Designing a nanobody against primosomal replication protein N

The target is primosomal replication protein N from Gammaproteobacteria, and the binder is a nanobody, numbered sequentially along its chain. All structures and outcomes here are computed, and none has been tested by experiment.

Target sequence: MNRLHLTGTLGKVPKLETSPSGIEHLQLVIEHRSMQPEAGMNRQSYVRIQVVLSGEGLQHWLEKLTVGCEVLAEGFLHRHEDSNGSPRLVLHAQHLELI

Starting nanobody: QVQLVESGGGSVQPGESLRLSCQASGRLSDFAIVAWYRQAPGKQRELVARIFDFGTEEYGDSAWGRFTISRDNTRNTVYLQMTSLNVEDTAVYYCNGRIRGGGRIVELEDYWGRGTQVTVSS

Folding the sequences together gives this model.
Amino acid sequence: MNRLHLTGTLGKVPKLETSPSGIEHLQLVIEHRSMQPEAGMNRQSYVRIQVVLSGEGLQHWLEKLTVGCEVLAEGFLHRHEDSNGSPRLVLHAQHLELI
Amino acid sequence: QVQLVESGGGSVQPGESLRLSCQASGRLSDFAIVAWYRQAPGKQRELVARIFDFGTEEYGDSAWGRFTISRDNTRNTVYLQMTSLNVEDTAVYYCNGRIRGGGRIVELEDYWGRGTQVTVSS
């Protein structure tokens, strides 16, 4: 099972990139803060994660997905490497809700 | 059209408990999110608690540790159990429901109740 639900706010202006095949990739950054029970205590959870949503007809969403808007992303985690070969986790969103 | 009707508001003293109810005219299970918001005079409406269709609960800073949201799909009712009330909890409490639209990216469609007054006075 590789399924993640994450709520948070957009931390930077989204970018839209189109591959040579014509597939659009909407790039987001989600910031999340919460209190989580762990080992009988409350822990502050802080996450800043890159999110990608891929598909078609995504251009019109750039105007609505502003910094600070709250979203729920649902998808799976995948390991990416940057241009230096350094690993990072990216949330591949299969569904995104403006909440 | 879906309707949400709050009940259970009233006047209580500091330290007391109160349980709010919100009844949906349709199936409660059709909502992606059900929530309680509140608005005190002269203040912005703020999230108190919400529950997602996948079962996760989230609480606003003012409610965390004192309030509990729950849902009963068989009675089409969502509840807010409030404990350790103080005067700062005085507000109109609103039930909110959000239904998914179509597509991979959606804006949820909002439904609001009329509100129920909670007054905490010494």

At the start, CDR3 lies along the target's C-terminal strand, with binder Arg104 and Val106 pairing backbone to backbone with target Leu96 and Leu98. CDR2 rests against target His5, Thr7, Glu70 and Leu72, CDR1 touches target Ile99, and framework Trp64 meets target Met35 and Asn42. Each round makes replacements in the parent, the best nanobody so far, and is judged against it.

What does Phe54Tyr do in CDR2, where the phenylalanine packs against target His5 and Leu72?

Result: It is expected to hurt, and no reliable binding pose emerges. The added hydroxyl may be hard to accommodate against a partly nonpolar patch.

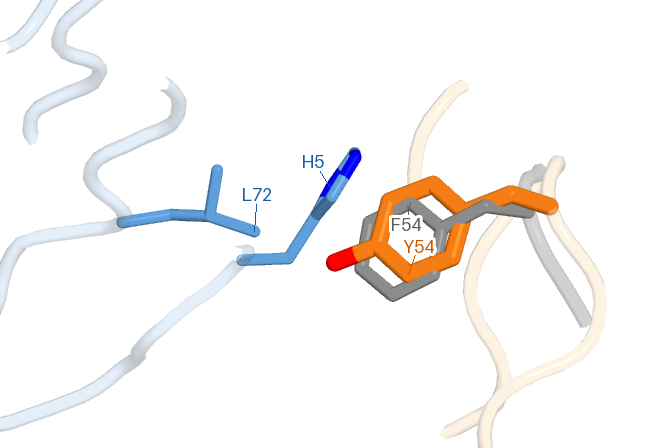
Phe54Tyr beside target His5 and Leu72, with the old side chain gray, the new one orange and target residues blue. Dashes in these pictures mark polar contacts in a single prediction; some don't hold up in repeat predictions, and the text doesn't count them.

How do Phe54Ile, Arg98Asn and Leu108Glu fare together? The old residues touch target His5 and Leu72, Ile99, and Glu97, respectively.

Result: The variant falls far behind in the prediction and cannot be placed with confidence. Glu108 could repel target Glu97, but any of the three might be responsible.

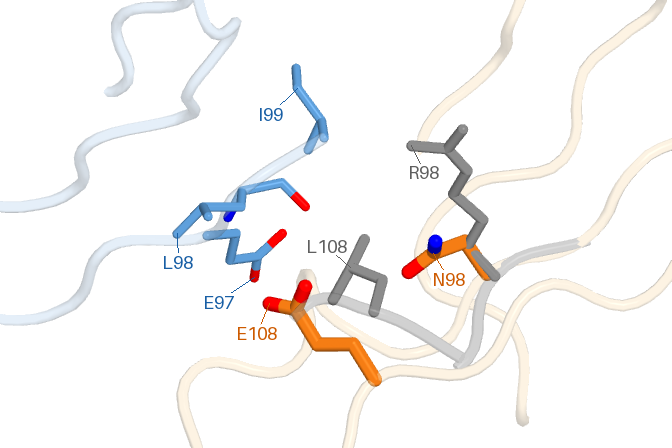
Leu108Glu and Arg98Asn, laid onto the parent's pose near target Glu97, Leu98 and Ile99.

What follows from Ile105Leu in CDR3, where the isoleucine sits against target Leu53, Trp61 and Leu96?

Result: By the model, binding is far less likely, and the pose becomes uncertain. Both side chains are hydrophobic and equal in size, so this pocket probably selects for shape.

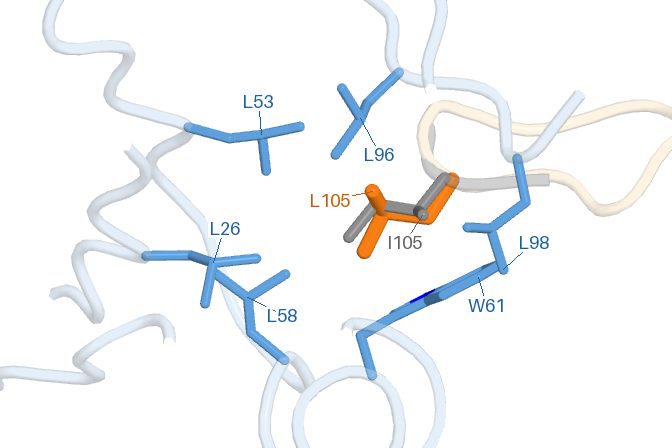
Ile105Leu among target Leu26, Leu53, Leu58, Trp61, Leu96 and Leu98.

What about Ile33Phe, at the CDR1 residue that leans on target Ile99?

Result: It is far inferior by the score, with no dependable pose. The ring may be too bulky for the space beside the target's last residue.

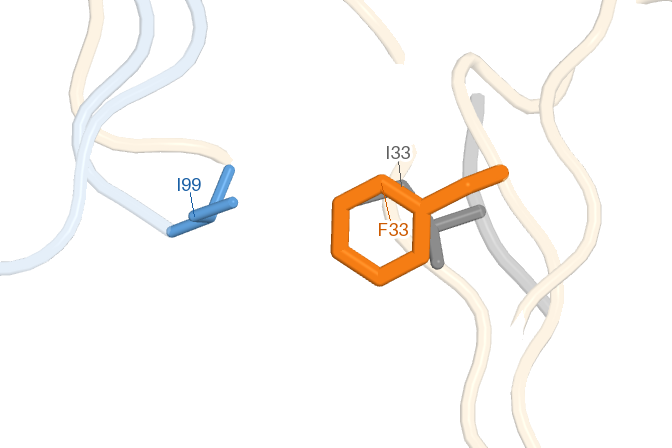
Ile33Phe next to target Ile99.

How does Asp110Ala fare, at a CDR3 position with no lasting target contact?

Result: It comes out ahead in the prediction and joins the parent. Ala110 also stays clear of the target, while binder Gly103 gains a backbone hydrogen bond to target His95. The effect seems indirect, perhaps through loop shape or less negative charge near an acidic surface.

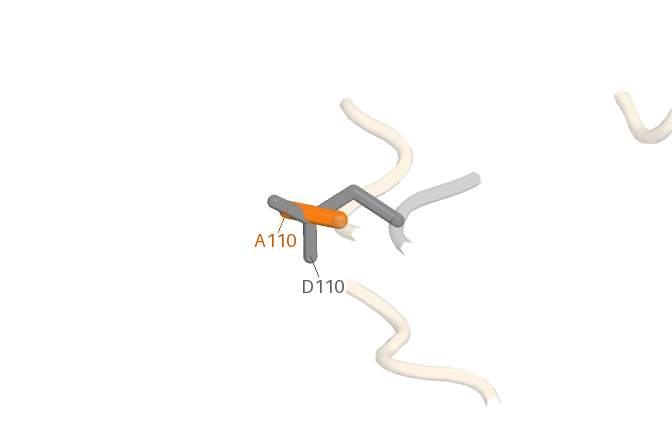
Asp110Ala, with no target residue close enough to draw.

What happens with Phe52Met, Phe54Leu and Gly103Gln? Phe52 covers target Thr7 and Leu72, Phe54 covers target His5 and Leu72, and Gly103 bonds to target His95.

Result: The set is expected to reduce affinity sharply, and no convincing pose is found. Losing two flat rings or a flexible glycine could each explain it.

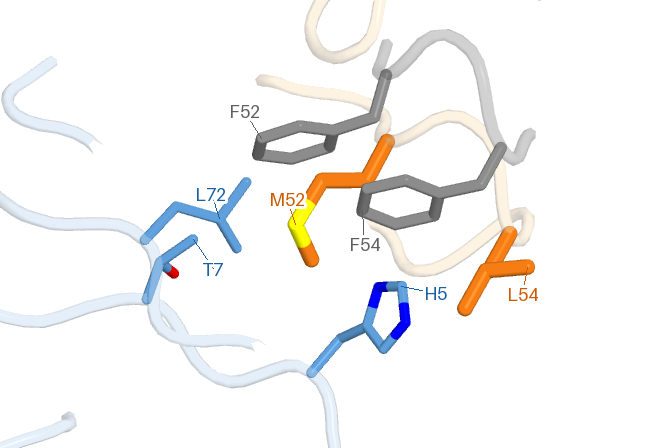
Phe52Met and Phe54Leu near target His5, Thr7 and Leu72.

What does Val106Ser change, where the valine pairs its backbone with target Leu96 and Leu98 and rests against Glu97?

Result: The model finds this nanobody more likely to bind, and it becomes the parent. Serine keeps the pairing and hydrogen bonds to target Glu97, whose carboxylate plausibly prefers a hydroxyl neighbor. Binder Leu108 gains contact with target Ile99, although binder Gly103 and Arg104 lose their bonds to target His95.

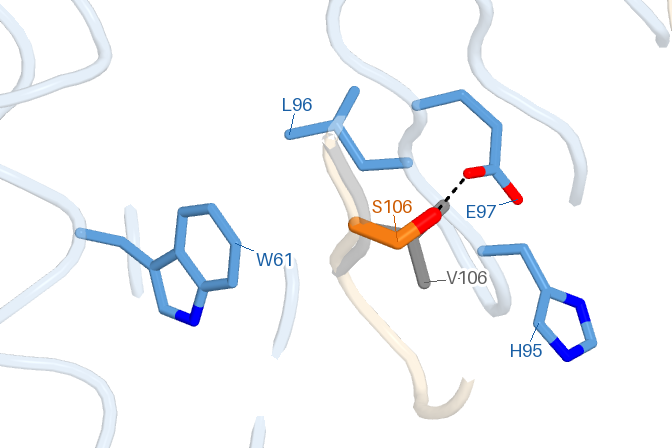
Val106Ser with target Trp61, His95, Leu96 and Glu97.

How do Arg104Gly, Ile105Val and Glu107Ser fare? Arg104 bonds to the backbone of target Ser54 and Leu96, and Ile105 fills the pocket by target Trp61. Glu107 touches target Trp61 and Leu98 and forms a salt bridge with Lys64.

Result: They are expected to hurt badly, and the model settles on no trustworthy pose. All three side chains shrink, probably stripping too much surface from the interface.

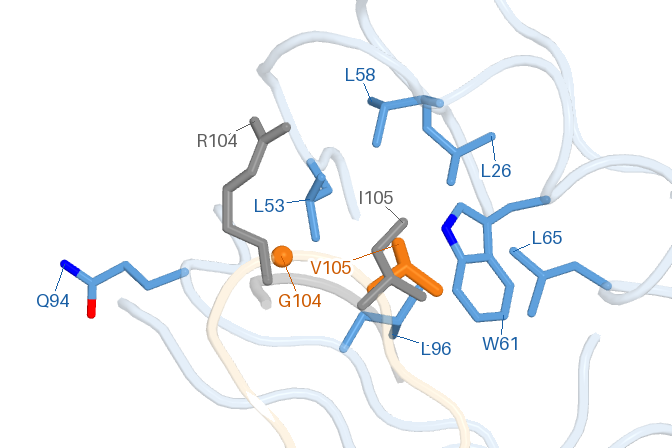
Ile105Val and Arg104Gly near target Leu53, Leu58, Trp61, Gln94 and Leu96.

What does Arg104Leu do alone, given the arginine's bonds to the backbone of target Ser54 and Leu96?

Result: It comes out behind in the prediction. Leucine keeps the bond to target Leu96 and packs against Leu53, Leu58 and Gln94. Binder Ile105 also reaches target Leu58, and binder Gly103 regains target His95. These gains apparently do not offset losing the Ser54 bond or the positive charge.

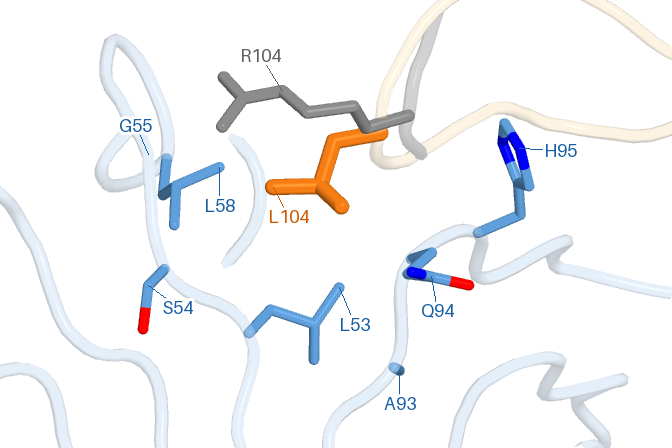
Arg104Leu near target Leu53, Ser54, Leu58 and Gln94.

What comes of Ile33Pro, replacing the isoleucine that contacts target Ile99?

Result: By the score, the variant is much inferior. Proline makes no stable target contact, and new packing between binder Glu58 and target Thr7 does not compensate. Taken with Ile33Phe, this suggests that the site needs isoleucine's particular size and shape.

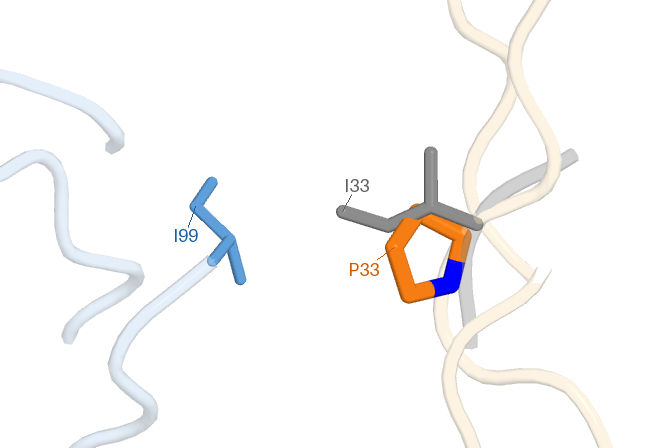
Ile33Pro beside target Ile99.

What if Arg104Leu comes with Glu107Arg and Leu108Met? Arg104 bonds to target Ser54 and Leu96, Glu107 meets target Trp61, Lys64 and Leu98, and Leu108 touches target Glu97 and Ile99 while pairing with Leu98.

Result: The combination is expected to enhance affinity, and all three are carried forward. Leu104 packs as it did alone, Arg107 touches only target Leu98, and Met108 trades target Ile99 for Leu72. Binder Gly101 and Gly102 gain backbone hydrogen bonds to target Glu97, which loses its salt bridge with binder Arg100, and binder Gly103 bonds to target His95. Since Arg104Leu alone was unfavorable, the gain probably depends on one or both companions.

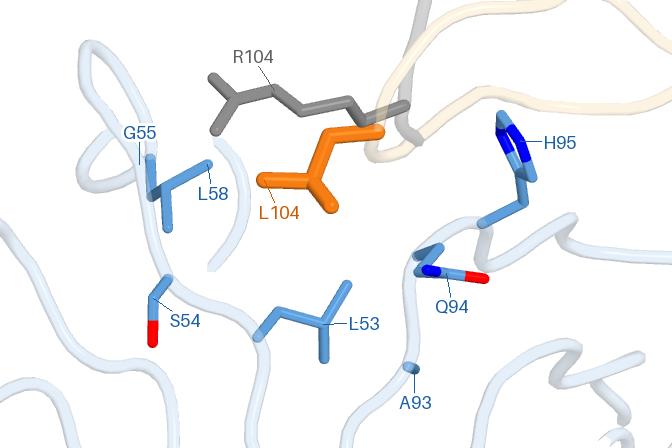
Arg104Leu, one of this round's replacements, near target Leu53, Ser54, Leu58 and Gln94.

How does Ser106Tyr compare, where serine bonds to target Glu97 and pairs with Leu96 and Leu98?

Result: It is less likely to bind, by the model. Tyrosine keeps those bonds and packs on target Glu97, which regains binder Arg100 but loses binder Gly101 and Gly102. Binder Ile105 also loses target Leu58. The ring may crowd the loop out of position.

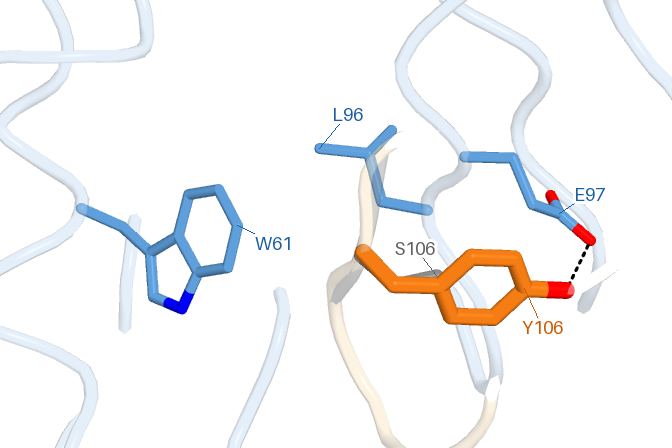
Ser106Tyr beside target Trp61, Leu96 and Glu97.

What about Arg50Tyr, Arg100Lys and Gly103His? Arg50 forms a salt bridge with target Glu70, Arg100 now forms one with target Glu74 and touches Glu97, and Gly103 bonds to target His95.

Result: The prediction puts this variant far behind, without a credible pose. Tyrosine cannot make the Glu70 salt bridge, though the other two replacements may matter as much.

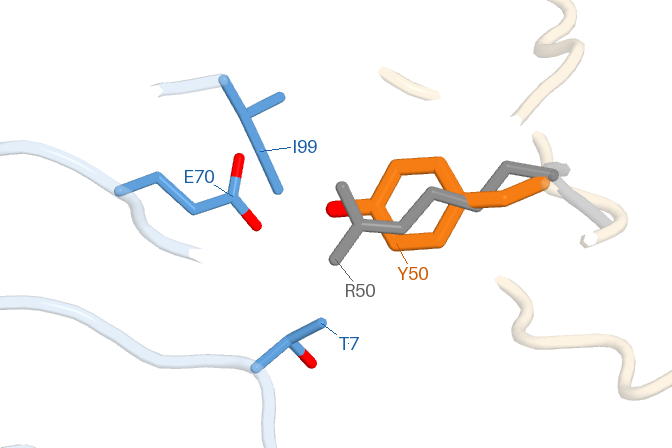
Arg50Tyr, laid onto the parent's pose near target Thr7, Glu70 and Ile99.

What does the reversal Met108Leu do, where methionine lies against target Leu72 and Glu97 and pairs with Leu98?

Result: It is expected to reduce affinity. Leucine touches target Ile99 instead of Leu72, binder Arg100 loses target Glu74, and binder Gly101 and Gly102 lose target Glu97. This isolates a benefit of methionine, whose longer, flexible side chain may help seat the loop.

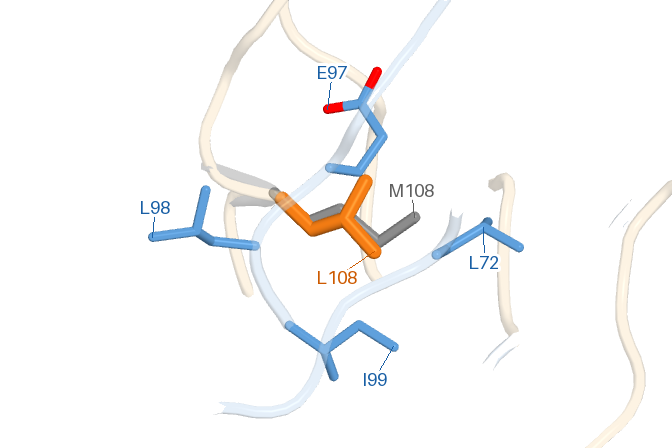
Met108Leu among target Leu72, Glu97, Leu98 and Ile99.

How do Phe54Asn, Ile105Val and Ser106Leu fare? Phe54 touches target His5 and Leu72, Ile105 contacts target Leu53, Leu58, Trp61 and Leu96, and Ser106 bonds to target Leu96, Glu97 and Leu98.

Result: Binding becomes much less likely in the model. Asn54 makes no lasting contact, Val105 only grazes target Trp61, and Leu106 packs on that tryptophan while keeping just the Leu98 bond. Binder Gly101, Gly102 and Leu104 lose contacts too, so the damage appears widespread and cannot be pinned on one replacement.

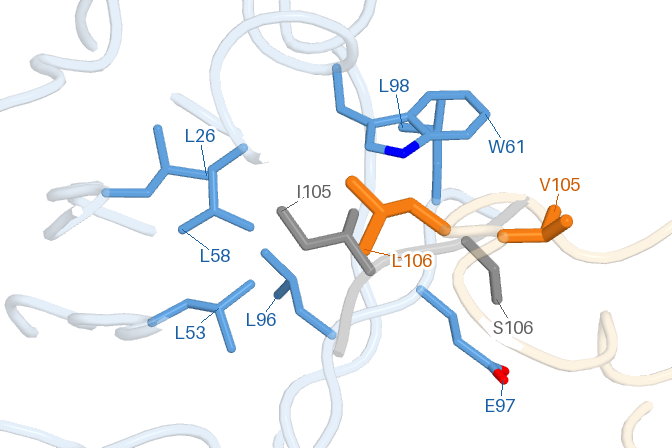
Ser106Leu and Ile105Val near target Leu53, Trp61, Leu96, Glu97 and Leu98.

What does Gly102Pro do, where the glycine's backbone hydrogen bonds to target Glu97?

Result: The prediction is about level, and the parent is kept. Proline has no amide hydrogen to donate and makes no persistent target contact. Either that bond matters little or a stiffer loop compensates.

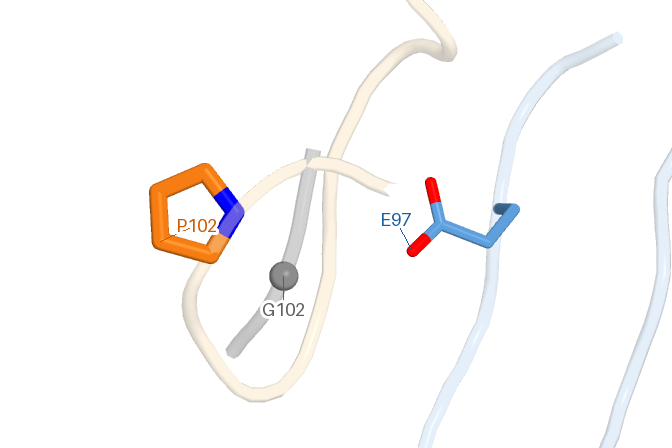
Gly102Pro near target Glu97.

The best design overall carries Arg104Leu, Val106Ser, Glu107Arg, Leu108Met and Asp110Ala. It comes out far ahead of the start in the prediction, with a confidently modelled interface.

Final nanobody: QVQLVESGGGSVQPGESLRLSCQASGRLSDFAIVAWYRQAPGKQRELVARIFDFGTEEYGDSAWGRFTISRDNTRNTVYLQMTSLNVEDTAVYYCNGRIRGGGLISRMEAYWGRGTQVTVSS

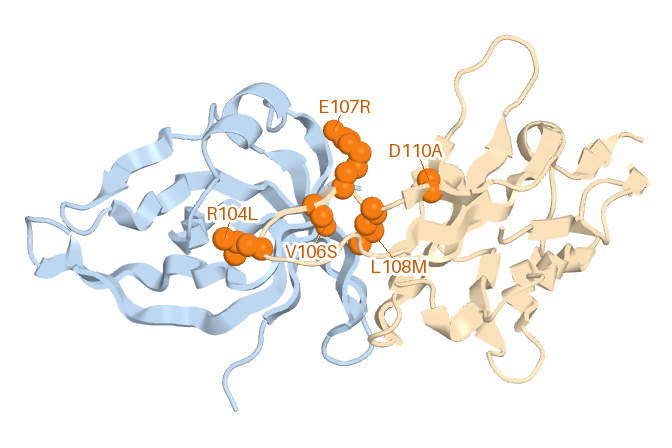
The final complex, with the target pale blue, the binder pale orange and the changed side chains as orange spheres.

For this target, the predictions favor a CDR3 paired with the backbone of target Leu96 and Leu98. They favor isoleucine at binder position 105 in the pocket by target Trp61, a small hydroxyl at 106 beside target Glu97, and methionine at 108 reaching target Leu72. Alanine is preferred to aspartate at 110. Leu104 and Arg107 are supported only as part of a combination.

Outside CDR3, the predictions favor keeping binder Ile33 against target Ile99 and Phe54 against target His5 and Leu72. Binder Phe52, Arg50 and Arg100 also look worth keeping, the arginines for their salt bridges to target Glu70 and Glu74, though none was changed alone. The model argues against reshaping Ile33 or Ile105, adding a hydroxyl to Phe54, and placing a bulky side chain at 106.